Mutating an antibody Fv against a biotin attachment protein

The target is a biotin attachment protein from Burkholderiales.

Target sequence: MKSICAIVSGRVIQCLRLEGDQVQPGDEVLKIESMKMEIPVETEISGCIAKWLVKEGDDVQEGQVVAELS

Starting Fv, each chain numbered sequentially: VH: EVQLVESGGGLVQPGGSLRLSCAASGFTYSFLRIHWVRQAPGKGLEWVAYINGNSGSIYYADSVKGRFTISADTSKNTAYLQMNSLRAEDTAVYYCARDRSNPGSGGSTIRGFAYWGQGTLVTVSS VL: DIQMTQSPSSLSASVGDRVTITCRASQSIGNFLAWYQQKPGKAPKLLIYSASTLQSGVPSRFSGSRSGTDFTLTISSLQPEDFATYYCQQINPFTATFGQGTKVEIK

Here is the predicted structure of the unmutated complex.
């Protein structure tokens, strides 16, 4: 299973892609608020966003899987 | 081209039930992502519910949680809104709507609802 | 929960007028805001997304802007077909929040 992980601990501000969207390395897919900064999460791999495992407002930990890719 | 067609509206008594359908067509490479948005007579737009029939993601507005159930049949490209325990304040035109994103387009951004159906009227009255 | 406060609730204007409608988010939403036009008996029509990007087929007299949590829809020179109700909407993949609407009427 391919996945995207949070790069920092924080709160999800916004998912930037729809489930079903094709993504490529370098695409921003999620923004996290950490220490009053908005931190973009980029995918490092290509694939389709099969399912978001988080939503706006959720707390996430660094390394937590936030999306499944297919 | 993408089309959305609602059906199933009608007159129903308070406490009754009604099931709406949203038939989608014209997708090439698309998850079935459908929002329901309602509009009471003379009032503004109110988001109601969301489903992605492929991922299983589902969300409801607080005003309908526990009374409405959204579902989908991806083999028919159709979403459904089962409305139970209906109240007078549920009287509205119900639209289905979706974004413009397609998975085969090389990626997308969040762009609001580019596609809307014609709406179907639900009247809850004695 | 995010609230979208739209103003004014209604306005009267003449053909050729510059019209400005504002929408304020209760907290930061970045550029994730859309504007819709709705005529009586019709479904809403997307005008602008990402705060300022014009939807294909929408006349260039429509424009959008953002300053912090304040968003503005501007019609530079009102035309007869622009008399309608306008809504802002916070956009995200799963849910939506609409402003209460602004009715633009003929003076």
């Amino acid at each position: 299973m391919k996945s995207i992980c949070a790069i920092v601990s924080g709160r999800v501000i916004q998912c930037l892609r729809l489930e079903g969207d094709q993504v490529q390395p370098g695409d921003e897919v999620l923004k996290i608020e950490s220490m009053k900064m908005e931190i973009p999460v980029e995918t490092e791999i290509s694939g389709c966003i099969a399912k978001w495992l988080v939503k706006e407002g959720d707390d996430v930990q660094e390394g937590q899987v936030v999306a499944e890719l297919s | 081209e993408v089309q959305l067609v609602e059906s199933g509206g009608g007159l129903v008594q308070p406490g009754g039930s009604l099931r709406l359908s949203c038939a989608a067509s014209g997708f090439t490479y698309s998850f079935l992502r459908i929002h329901w948005v309602r509009q009471a007579p003379g009032k503004g737009l109110e988001w109601v519910a969301y489903i992605n029939g492929n991922s299983g993601s589902i969300y409801y507005a607080d005003s309908v949680k526990g009374r409405f159930t959204i579902s989908a049949d991806t083999s028919k490209n159709t979403a459904y809104l089962q409305m139970n325990s209906l109240r007078a304040e549920d009287t509205a035109v119900y639209y289905c709507a979706r974004d413009r994103s397609n998975p085969g387009s090389g990626g997308s951004t969040i762009r609001g609802f580019a596609y809307w159906g014609q709406g179907t009227l639900v009247t809850v009255s004695s | 929960d995010i609230q979208m406060t739209q103003s004014p609730s209604s306005l009267s204007a003449s053909v050729g007028d510059r019209v400005t409608i504002t929408c304020r988010a209760s907290q930061s939403i970045g550029n994730f805001l859309a504007w819709y036009q709705q005529k009586p008996g019709k479904a809403p029509k997307l005008l602008i997304y990402s705060a300022s990007t014009l939807q294909s087929g929408v006349p260039s007299r429509f424009s959008g802007s953002r300053s912090g949590t304040d968003f503005t829809l501007t019609i530079s020179s009102l035309q007869p077909e622009d008399f309608a109700t306008y809504y802002c909407q916070q956009i995200n993949p799963f849910t939506a929040t609409f402003g209460q609407g602004t009715k633009v009427e003929i003076k």

Every structure and binding outcome here comes from computation, not experiment.

Variant 1. Here we examine three heavy CDR3 mutations: D to L at position 99, R to E at 100 and T to G at 109. Predicted binding is greatly enhanced over the start, and this variant becomes the reference. Heavy L99 lies against target L18 as the aspartate did, plausibly a better partner for a hydrophobic side chain. Heavy positions 100 and 109 stay marginal, while heavy F31 gains contact with target A50 and heavy S101 a hydrogen bond to target D21. No single mutation can take the credit.

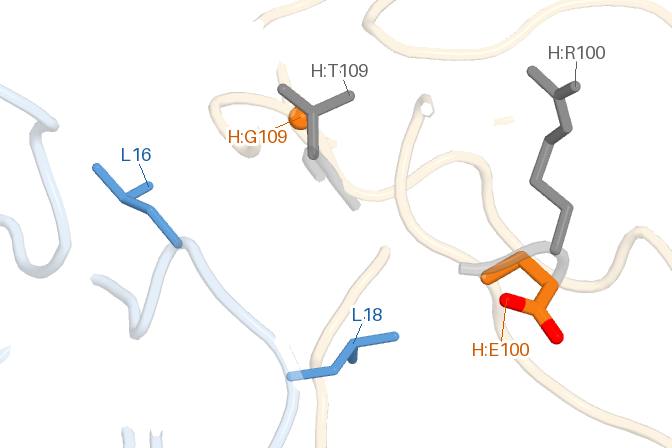
Heavy T to G at 109 and R to E at 100 with target L16 and L18, old side chains in gray, new in orange and target residues in blue. In every panel, a dashed line is a polar contact in that particular model; the text goes by what most predictions agree on, which may be fewer bonds.

Variant 2. When heavy F to L at position 31, heavy S to Y at 101 and light P to T at 93 are introduced, the predicted complex is much weaker. In the reference, heavy F31 covers target E19, G20, C48 and A50, heavy S101 bonds to target D21, and light P93 meets target C15 and L18. The variant cannot be placed reliably, so its contacts are unknown.

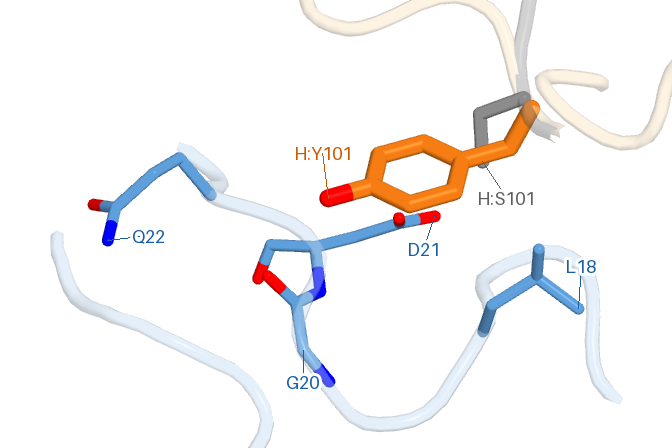
Heavy S to Y at 101, overlaid on the reference pose, with target L18, G20 and D21.

Variant 3. Against the reference, combining heavy S to I at position 55, heavy S to D at 108 and light I to Y at 91 likely loses on binding. Heavy I55 still touches target E19 but lacks the serine's hydrogen bonds to E19 and K51. Light 91 loses its backbone bond to target Q14, heavy D108 finds no lasting partner, and heavy F31 leaves target C48 and A50. The missing hydrogen bonds may explain the decline.

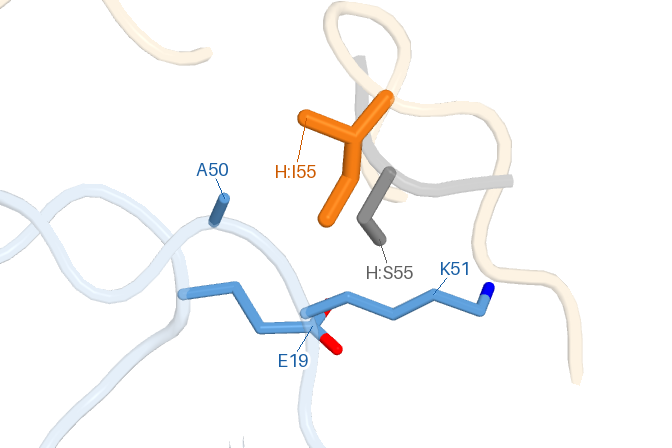
Heavy S to I at 55, with target E19, A50 and K51.

Variant 4. The short version for heavy Y to S at position 29, heavy F to N at 31 and light F to Q at 94: likely much worse binding. Heavy Y29 has no stable contact to lose, but heavy F31 does, and light F94 rests on target C15, W52 and K55. Trading both rings for amides is a plausible cause, though no dependable pose confirms it.

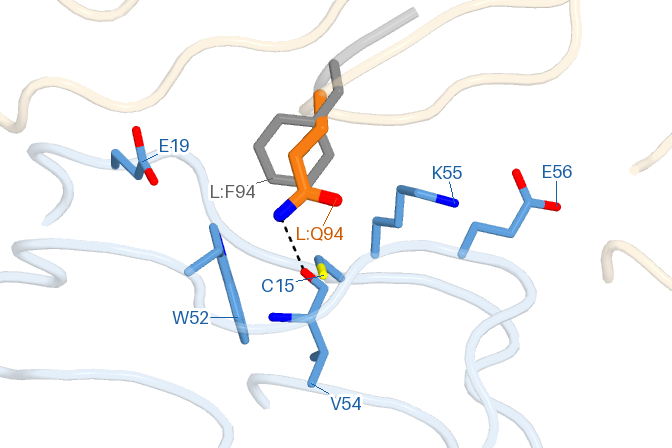
Light F to Q at 94, with target C15, W52 and K55.

Variant 5. Here we examine heavy F to H at position 31, N to S at 52 and G to W at 107. Predicted binding is sharply diminished. In the reference, heavy N52 only grazes target E19, and heavy G107 target R17. Suspicion falls on replacing the well-seated F31, but the variant's placement is too uncertain to tell.

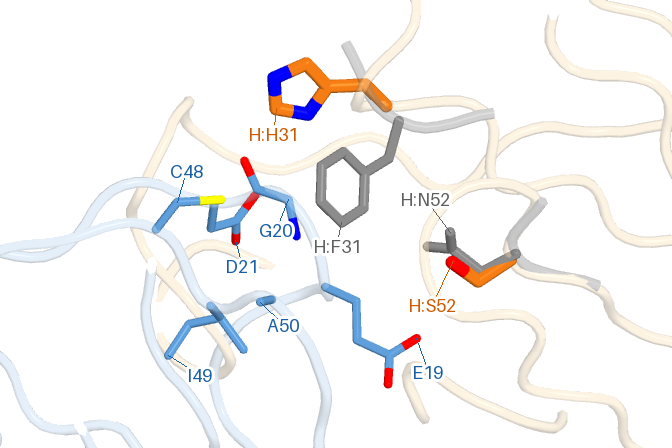
Heavy F to H at 31 and N to S at 52, overlaid on the reference pose, with target E19, G20, C48 and A50.

Variant 6. When heavy G to R at position 56, L to N at 99 and S to G at 108 are introduced, the modelled complex is far weaker. Heavy G56 and S108 merely brush target K51 and L16, respectively. No trustworthy pose emerges, so a penalty for returning a polar residue to target L18 is only an inference.

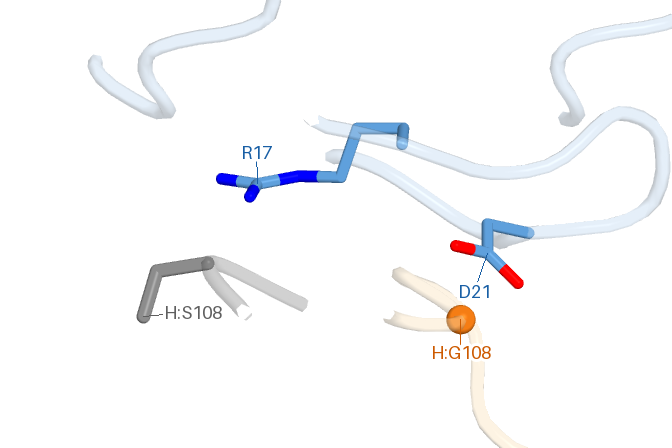
Heavy S to G at 108, overlaid on the reference pose, with target R17 and D21.

Variant 7. Against the reference, heavy G to Q at position 107 likely ties on binding and is not kept. A glancing contact with target R17 gives way to one with target L16, suggesting room for a side chain but little for glutamine to do.

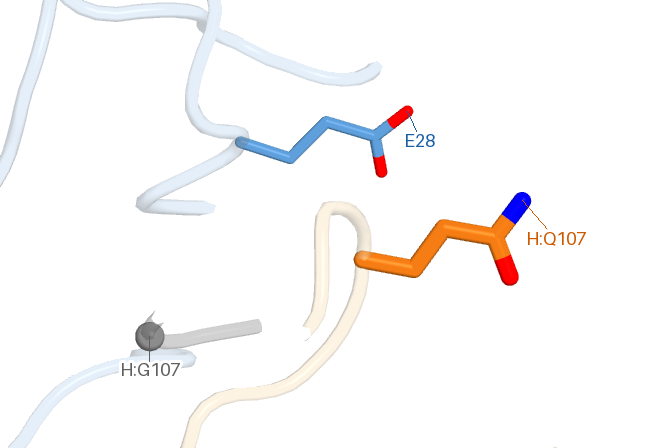
Heavy G to Q at 107, the reference overlaid on the new pose, with target E28.

Variant 8. The short version for heavy F to R at position 31, L to N at 99 and G to D at 107: likely far worse binding. Heavy R31 bonds to the target G20 backbone but gives up the rest of the ring's footprint, and heavy N99 scarcely reaches target L18. The heavy D107 backbone bonds to target R17, while heavy S55 loses target K51 and heavy Y59 loses target K55. The new hydrogen bonds apparently cannot repay the lost packing.

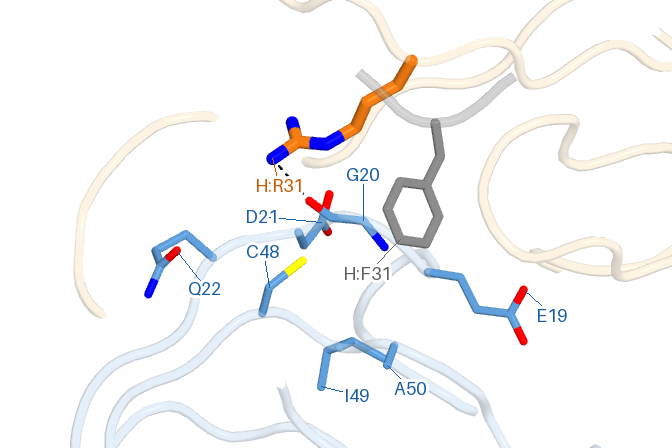
Heavy F to R at 31, with target E19, G20, C48 and A50.

Variant 9. Here we examine heavy N to S at position 52, G to P at 109 and I to E at 110. Computed binding is greatly diminished, and the pose shifts. Heavy S52 bonds to target E19 in place of heavy S55, heavy P109 sits against target L16 and R17, and heavy R33 pairs with target D21. But where heavy I110 spans target L16, R17 and L18, glutamate holds nothing, probably because a carboxylate suits this largely nonpolar surface poorly. Heavy F31 also slips off target C48 and A50.

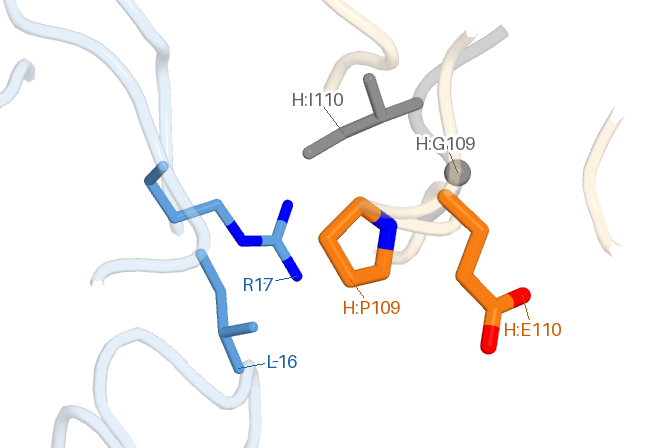
Heavy I to E at 110 and G to P at 109, the reference overlaid on the new pose, with target L16 and R17.

Variant 10. When heavy Y to F at position 50, S to D at 57 and I to V at 110 are introduced, the predicted complex is much weaker. Heavy D57 forms a salt bridge with target K51, but puts a like charge beside target E19, where serine offers a hydrogen bond. Heavy F50 loses a faint contact with that glutamate, and the shorter heavy V110 retains only target L18. Repulsion and reduced packing may both contribute, despite new hydrogen bonds elsewhere.

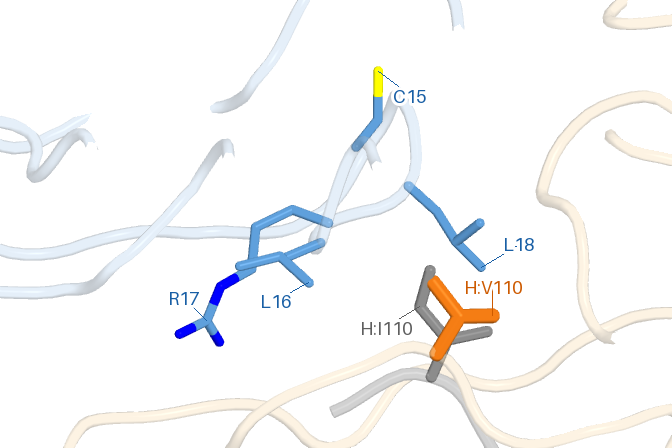
Heavy I to V at 110, with target L16, R17 and L18.

Variant 11. Against the reference, combining heavy R to S at position 33, Y to G at 50 and N to A at 52 likely loses on binding by a wide margin. Heavy R33 lies along target L18 and bonds to the target E19 backbone, whereas serine hardly reaches L18. Heavy G50 and A52 offer little contact. Shrinking all three seems to hollow out the site, and light-chain gains, including a salt bridge from R66 to target E38, do not compensate.

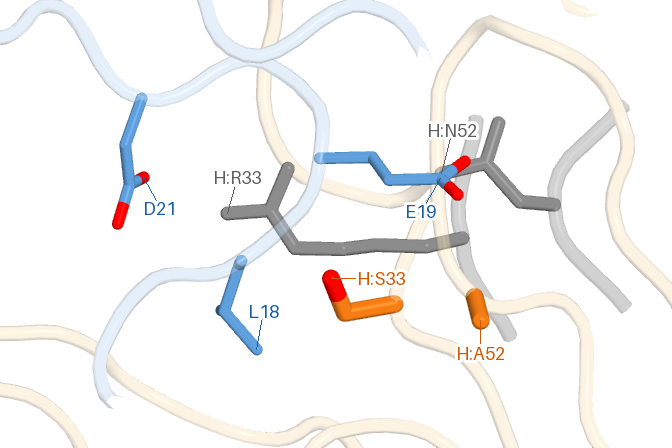
Heavy R to S at 33 and N to A at 52, with target L18, E19 and D21.

Variant 12. The short version for heavy S to T at position 57: likely no change in binding, so serine stays. Threonine preserves the hydroxyl and its bond to target E19, which may be what matters. An added hydrogen bond to target K51 brings no evident benefit.

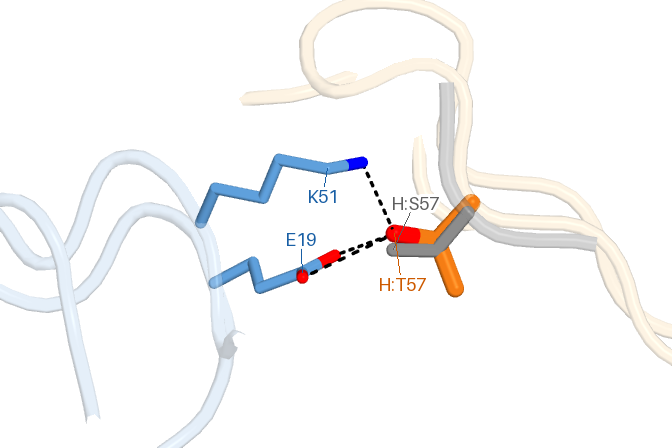
Heavy S to T at 57, with target E19 and K51.

Variant 13. Here we examine heavy S to P at position 55, heavy S to K at 101 and light I to F at 91. Predicted binding is severely diminished. The original residues hydrogen-bond to target E19 and K51, to D21, and to Q14, respectively. Proline has neither a hydroxyl nor a backbone NH to donate, but without a credible pose the cause stays open.

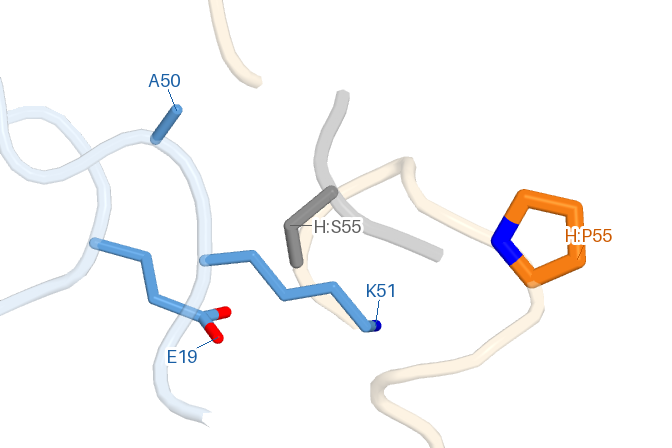
Heavy S to P at 55, overlaid on the reference pose, with target E19, A50 and K51.

Variant 14. When light Q to T at position 90 is introduced, the modelled complex is about as tight as before, and the reference stands. Glutamine only skims target Q14 and E56, so threonine presumably gives up little by missing them.

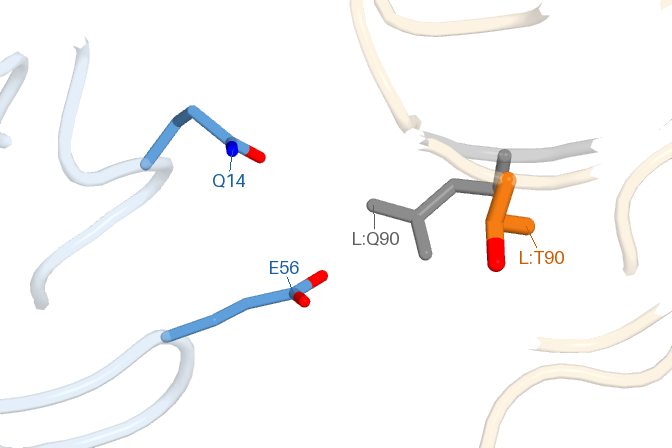
Light Q to T at 90, with target Q14 and E56.

Variant 15. Against the reference, heavy S to G at position 101 likely wins on binding and is kept. Glycine surrenders the hydrogen bond to target D21 and only brushes target L18 and D21, but heavy R33 now forms a salt bridge with that aspartate. Removing the serine side chain probably opens the carboxylate to a charged partner.

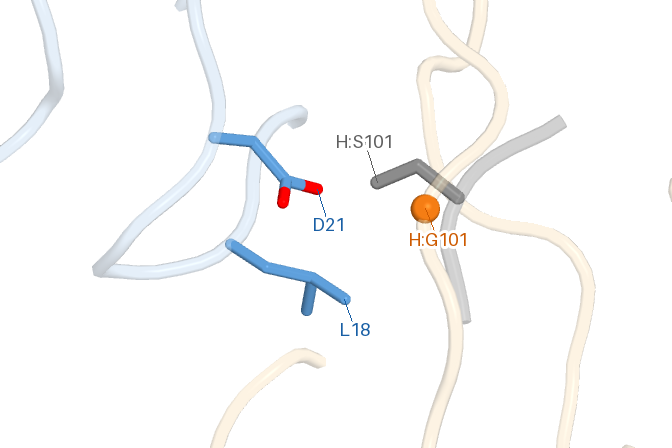
Heavy S to G at 101, with target L18 and D21.

Variant 15 is the best overall, carrying heavy L99, E100, G101 and G109. It is predicted to bind far better than the start, with moderate confidence in the modelled interface.

Final Fv: VH: EVQLVESGGGLVQPGGSLRLSCAASGFTYSFLRIHWVRQAPGKGLEWVAYINGNSGSIYYADSVKGRFTISADTSKNTAYLQMNSLRAEDTAVYYCARLEGNPGSGGSGIRGFAYWGQGTLVTVSS VL: DIQMTQSPSSLSASVGDRVTITCRASQSIGNFLAWYQQKPGKAPKLLIYSASTLQSGVPSRFSGSRSGTDFTLTISSLQPEDFATYYCQQINPFTATFGQGTKVEIK

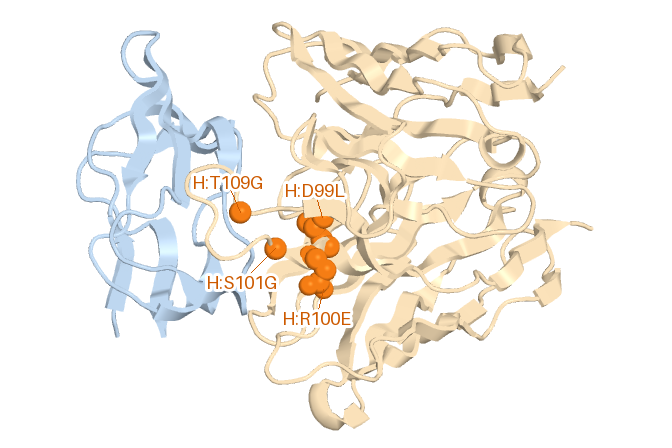
The final complex, target in pale blue and Fv in pale orange, with side chains that differ from the start as orange spheres.

The predictions favor hydrophobic cover over target L16 to L18, supplied by heavy L99 and I110 and light F32. They also favor aromatic rings at heavy 31, against target G20, C48 and A50, and at light 94, against target W52 and K55. Target E19 wants hydrogen-bond donors: heavy Y50, S55 and serine or threonine at 57, with heavy R33 and N52 holding its backbone. Glycine at heavy 101 appears to let R33 pair with target D21.

The predictions argue against polar or shorter residues at heavy 99 and 110, an acid beside target E19, bulk at heavy 101, and replacing heavy F31, R33 or S55 or light F94. Those warnings all come from combined mutations, and only the predicted gain from heavy G101 is isolated.